# Minibinder designs for a Chlorellaceae ubiquitin-like domain-containing protein

The target is a ubiquitin-like domain-containing protein from Chlorellaceae, possibly just one domain of it.

Target sequence: MYLRIKRKKMVVFLQVGPVDSVGNVKEALHEYIQEEAASQRLYWRDTLLQDEQRLSDLGIQDDDELGLALKTPTGEWETLEIARYDAPDGDAE

Starting binder sequence: GEYSVDVSDENGPAFAITVNKKGNILAAFVDEDRNYSEKTLDEIEKGIEKFMDYVEKNYPKESRLRRNLLRYLRRVLRRLRRRKRRLKRRKKQQ

All structures and binding outcomes here are computational predictions, and none has been measured.

## L26A/L65D

The template, meaning the best design so far, is initially the starting binder. Its L26, in strand 3, pairs backbones with target Q15, and its L65, in helix 2, rests on target Y2. These replacements are predicted to weaken binding and are dropped. No reliable pose emerges. A charge against an aromatic ring may be costly, though shortening L26 could also contribute.

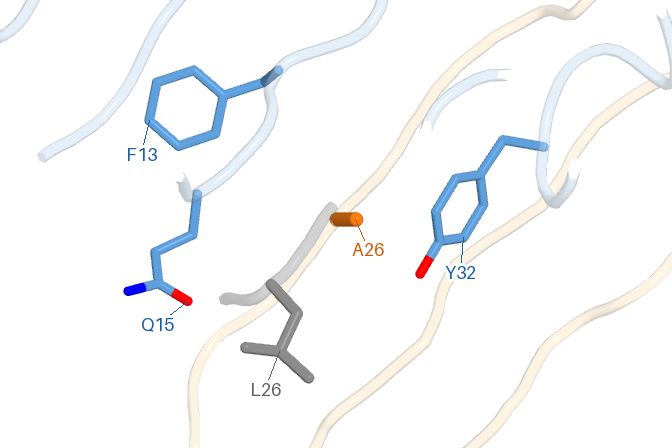
L26A on the template's pose near target F13, Q15 and Y32, with the old side chain gray, the new one orange and target residues blue. The close-ups each come from a single predicted structure, whose polar contacts are dashed; only those that persist from model to model count as bonds in the text.

## F29Y/V76I

Binder F29, in strand 3, lies against target M10, V12, Y32 and I33, while V76, in helix 2, has no consistent target contact. The design is inferior by the score, and its placement is uncertain. A hydroxyl may suit this hydrophobic patch poorly, but V76I is not excluded as the cause.

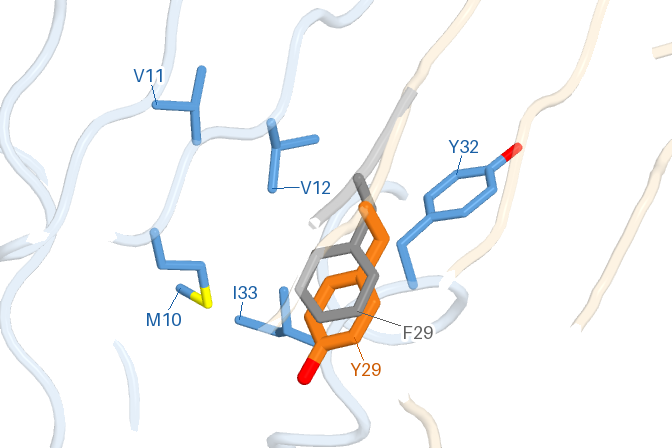
F29Y, overlaid on the template's pose, with target M10, V11, V12, Y32 and I33.

## I25L

Binder loop residue I25 makes a backbone hydrogen bond to target Y2. Leucine is predicted to be harmless but brings no gain, so isoleucine stays. The binder docks differently, with L25 against target V12, L14 and Y32. Similar scores can therefore conceal different interfaces.

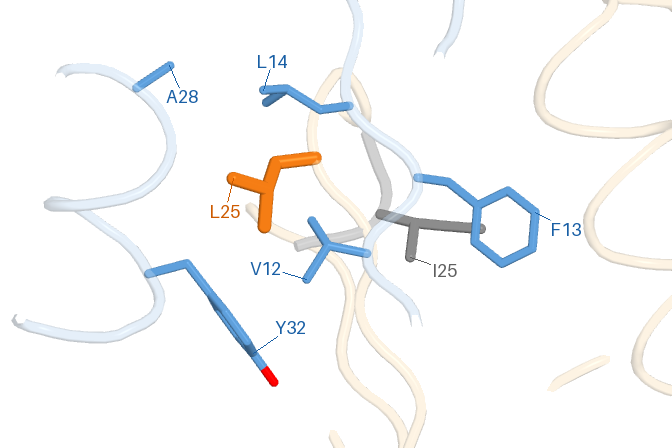
I25L near target V12, F13, L14 and Y32, with the old binder overlaid on the new pose.

## A27G/F29E

Both binder positions lie in strand 3, A27 against target Y32 and F29 on the hydrophobic patch around target V12. The design is about level by the score and is not adopted. In a different pose, G27 hydrogen-bonds through its backbone to target Y32, and E29 meets target K9. Glutamate apparently finds a new partner instead of filling phenylalanine's role.

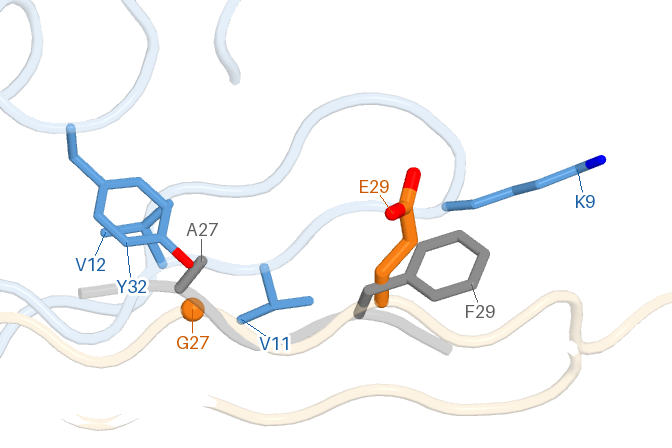
A27G/F29E near target K9, V11, V12 and Y32, with the old binder overlaid on the new pose.

## E32Q

Binder E32, in the loop after strand 3, leans on target K9. Glutamine is predicted to weaken binding sharply, leaving no trustworthy pose. Since the two side chains are similar in size, the negative charge beside the target's lysine is probably what matters.

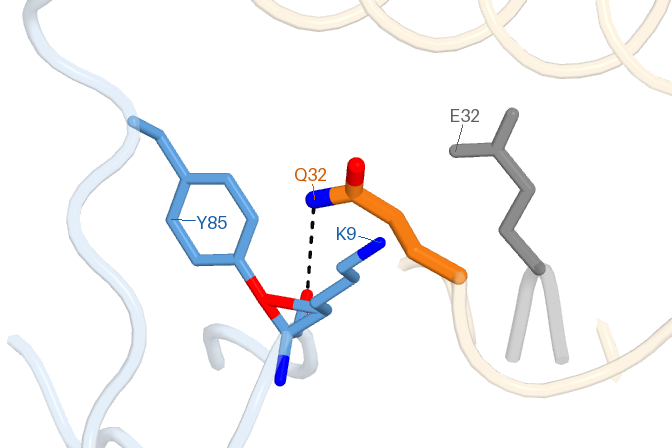
E32Q with target K9 and Y85.

## T18S

Binder T18, in strand 2, touches target Y32. This replacement is predicted to strengthen binding greatly, and the design becomes the template. S18 still touches the tyrosine, and binder D33 gains a hydrogen bond to the backbone of target M10. Removing a methyl group may let the binder settle more snugly.

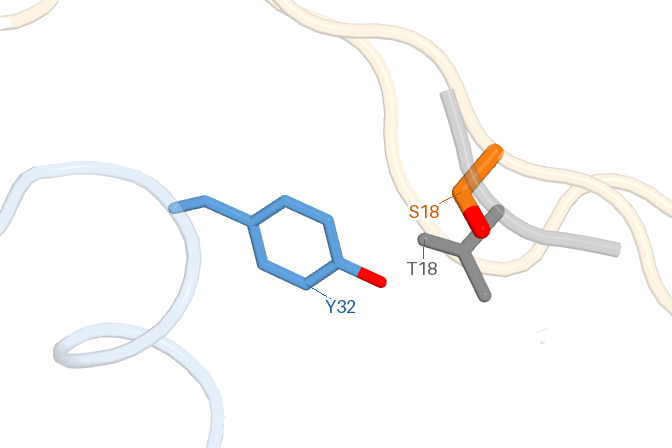
T18S beside target Y32.

## R75Q/R79D

Neither of these helix 2 arginines holds a regular contact with the target. Replacing both is predicted to be harmful. The binder takes another pose, where D79 forms a salt bridge with target K9 and rests on Y85, while Q75 grazes target Y85 and D86. The new ion pair seemingly fails to make up for the rearrangement.

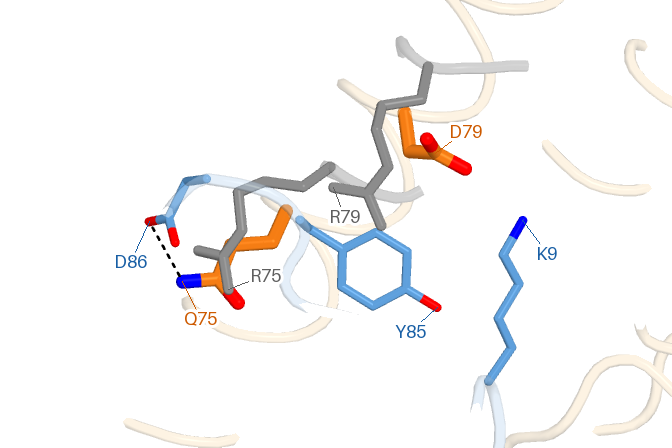
R75Q/R79D near target K9, Y85 and D86, with the old binder overlaid on the new pose.

## P13H/R75Y

Binder P13, in strand 2, sits against target I33 and Q34, while R75 has no lasting partner on the target. By the score, this design is far inferior. H13 only brushes target Y32 and Q34, and Y75 stays unengaged. Binder V30 gains a backbone pairing with target V11, but binder D33 loses its contacts with target K8 and M10, which may be the larger effect.

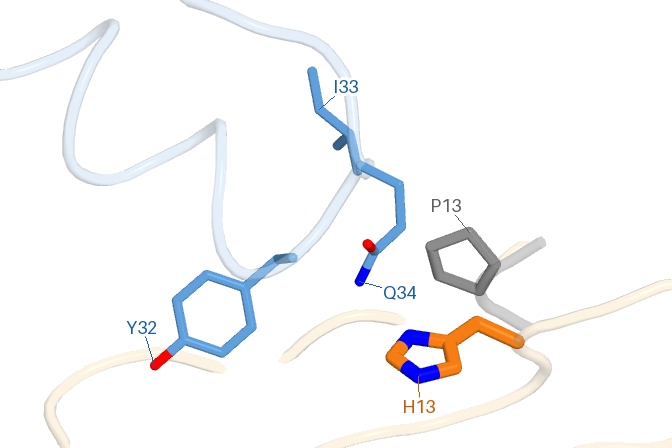
P13H with target Y32, I33 and Q34.

## P13M/R75K

The same binder positions change: P13, beside target I33 and Q34, and the unengaged R75. The design is superior by the score and becomes the template. M13 and binder A16 now both lie against target Y32, and binder V30 and E32 gain backbone pairings with target V11 and K9. Flexible, nonpolar methionine plausibly fits the ring well, although its effect is not separated from that of K75, which has no steady contact.

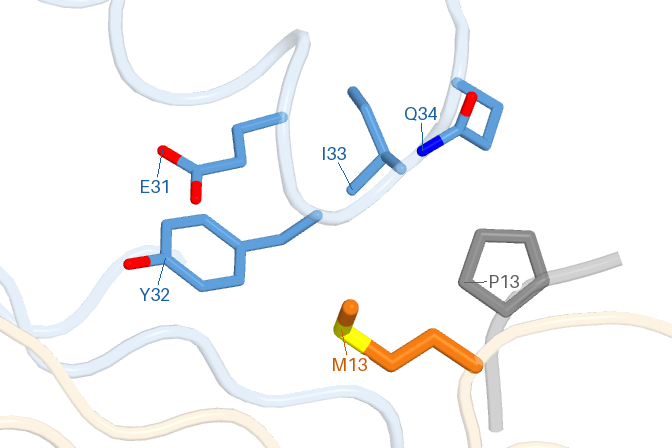
P13M with target E31, Y32, I33 and Q34.

## G1S/D31N

Binder G1 is a terminal residue with no consistent target contact, and D31, in strand 3, rests on target M10. Together the replacements are predicted to weaken binding. N31 keeps that contact, S1 adds none, and binder R79 reaches target Y85. The contacts do not explain the decline, though losing a negative charge near target K8 and K9 might.

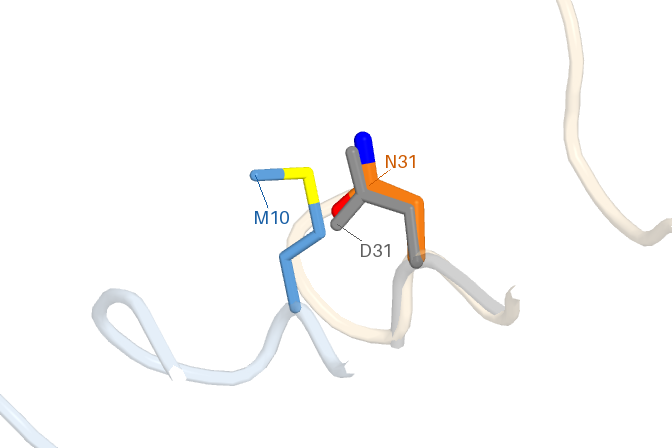
D31N beside target M10.

## D31N/N68R

Here binder D31, against target M10, changes along with N68, a helix 2 residue without a stable target contact. The pair is predicted to be very harmful. N31 still meets target M10, and R68 barely reaches target D63. Binder I25 stops resting on target Y2, and binder E32 loses its backbone pairing with target K9, suggesting that the strand loosens at both ends.

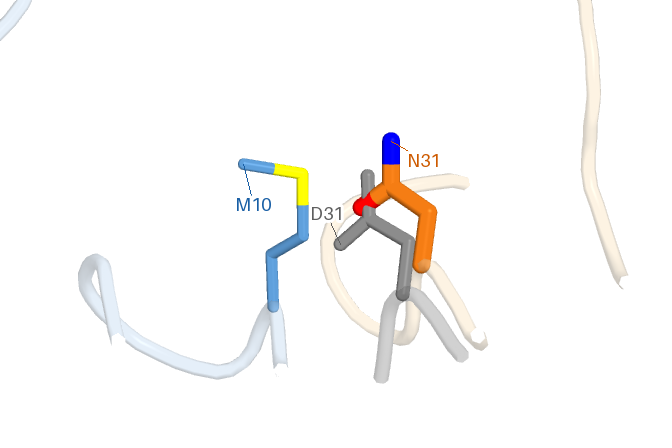
D31N with target M10, in the design that also carries N68R.

## N68R

Binder N68, unengaged in the template, now changes alone. The result is inferior by the score. R68 skims target D63, while binder D33 loses its hydrogen bond to the backbone of target M10. The decline is smaller than with D31N/N68R, which suggests that D31N adds a cost of its own.

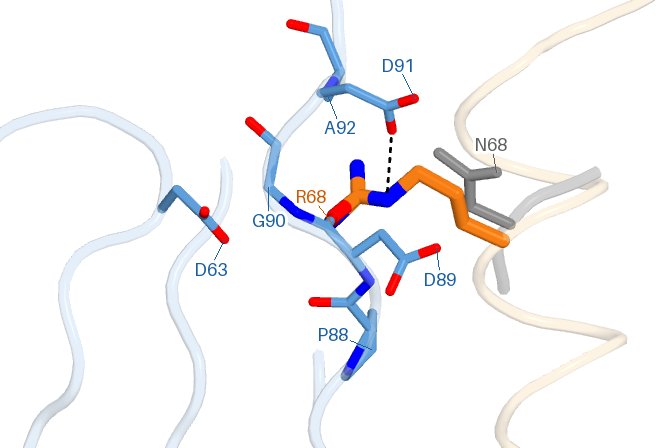
N68R with target D63 and the stretch from P88 to A92.

## M13P/I17S

In binder strand 2, M13 lies on target Y32, and I17 has no regular target contact. A large weakening of binding is predicted. P13 touches target Q34 instead. Binder R64 and N68 reach target D63, and N68 also bonds to target Y2, but binder I25 loses Y2 and binder V30 unpairs from target V11. Proline cannot donate a backbone hydrogen bond and serine may destabilize the fold, so either could be responsible.

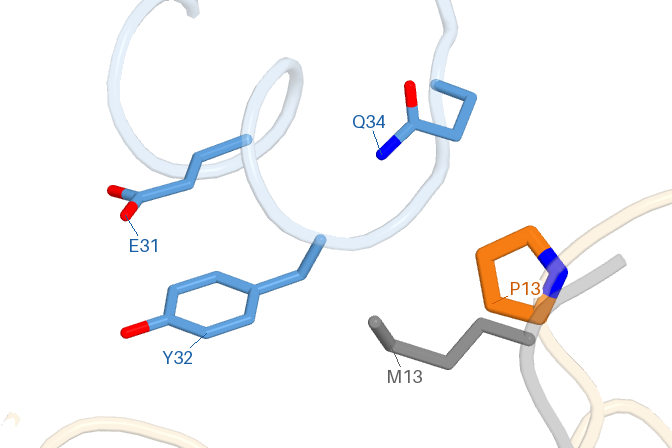
M13P with target E31, Y32 and Q34.

## D31E/E32R

Binder D31 rests on target M10, and E32 both touches target K9 and pairs with its backbone. The design is far inferior by the score. The pose shifts, leaving both new residues only glancing contact with K9. Binder D33 gains a salt bridge to that lysine, but binder M13 and A16 leave target Y32. Charge reversal beside K9 is a likely cause, though D31E may share the blame.

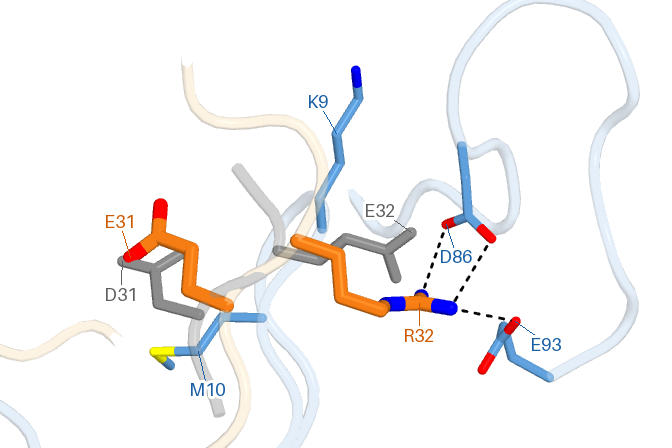
D31E/E32R with target K9, M10, D86 and E93.

## I25M/L65I

Binder I25 and L65 both lie against target Y2 and F13, and I25 also hydrogen-bonds to Y2 through its backbone. These replacements are predicted to be harmful. In a changed pose, M25 meets target V12, L14, E31 and Y32, while I65 touches target Y2, F13 and Q15. Leucine at 25 also moved the binder, so isoleucine's branched shape may help set the strand's register.

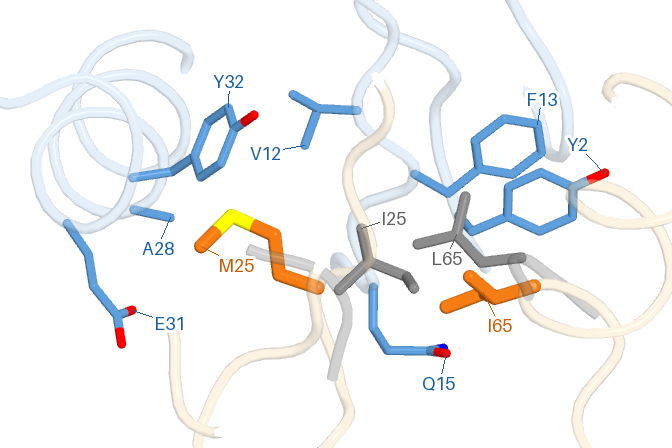
I25M/L65I near target Y2, V12, F13, Q15, E31 and Y32, with the old binder overlaid on the new pose.

## D31E/R82L

Binder D31 touches target M10, and R82, in helix 2, forms a salt bridge with target D89. This pair is predicted to weaken binding greatly. E31 moves to target K9, and L82 finds no partner. As the pose shifts, binder N24 pairs with target Q15, and binder I25 displaces M13 and A16 from target Y32. Both D31E designs shift, hinting that length matters here as well as charge, though the lost salt bridge may also count.

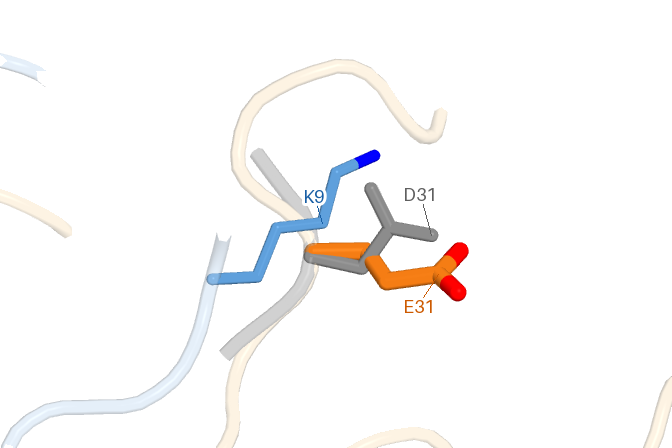
D31E near target K9, with the old binder overlaid on the new pose.

## V5I

Binder V5, in strand 1, has no steady contact with the target. Isoleucine is predicted to be harmless, and the template stands. I5 is likewise unengaged. Binder E32 and R79 reach target Y85, and binder Y72 meets target V11, but these additions bring no evident benefit.

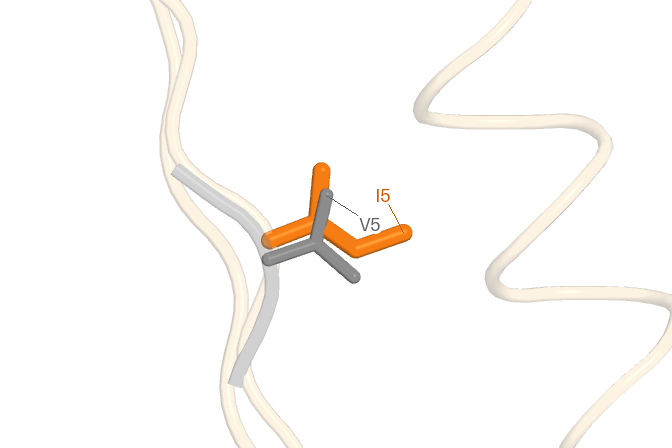
V5I, with no target residue close enough to draw.

## D31R

Binder D31, against target M10, is the only residue changed. Arginine is predicted to be very harmful, and no dependable pose results. A long, positive side chain probably suits the neighborhood of target K8 and K9 poorly, consistent with a preference for a short acid.

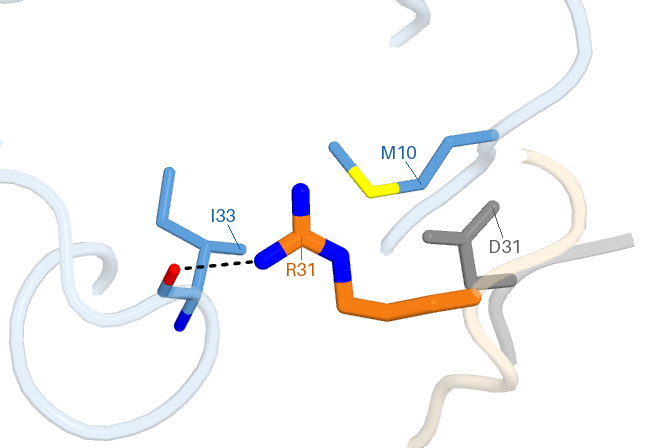
D31R with target M10 and I33.

## L65M/R86H

In binder helix 2, L65 covers target Y2 and F13, and R86 forms a salt bridge with target D91. The design is inferior by the score. M65 keeps only Y2, and H86 has no lasting contact. Binder R79 reaches target Y85, but binder D33 loses its bond to target M10. Reduced aromatic contact and the missing ion pair are both plausible causes.

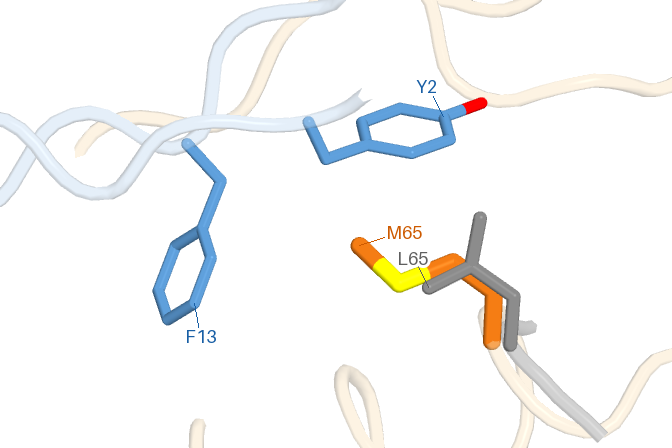
L65M with target Y2 and F13.

## The final design

The best design is the template carrying P13M/T18S/R75K, which is far superior to the starting binder by the score and has a confidently predicted interface.

Final binder sequence: GEYSVDVSDENGMAFAISVNKKGNILAAFVDEDRNYSEKTLDEIEKGIEKFMDYVEKNYPKESRLRRNLLRYLRKVLRRLRRRKRRLKRRKKQQ

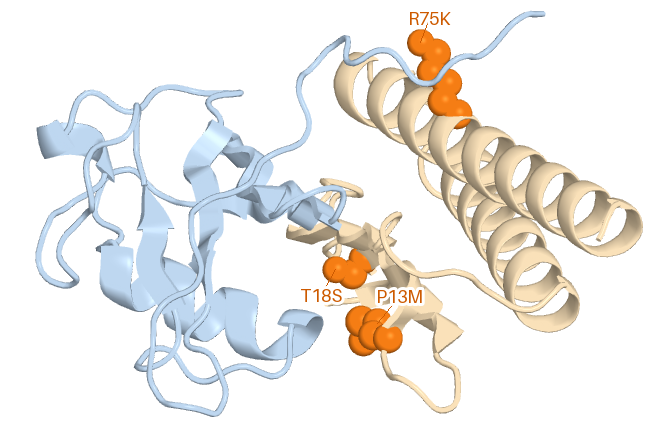
The final complex, with the target pale blue, the binder pale orange and side chains that differ from the start as orange spheres.

## What this target wants

The predictions favor a binder that pairs with the target's exposed strand, with binder L26, A28, V30 and E32 making backbone hydrogen bonds to target Q15, F13, V11 and K9.

They also favor nonpolar side chains on either side of that pairing. Binder M13, A16, A27 and F29 gather around target Y32, and F29 also covers target M10 and V12. Binder I25 and L65 rest on target Y2 and F13, with L69 also on F13. A small serine at binder position 18 gives the only gain traceable to a single replacement.

Near target K8 and K9, the preference is for acids: a short aspartate at binder position 31, glutamate at 32, and D33 bonding to the target's backbone. Binder R82 and R86 pair with target D89 and D91 and seem worth keeping, though neither is tested alone.

The predictions argue against neutralizing or reversing the acidic stretch, lengthening residue 31, or placing arginine at 68. Replacements at binder positions 25 and 29 call for caution, because every one tried comes with a different or uncertain pose. New contacts at the periphery offer little when the strand pairing or the cluster around target Y32 is lost.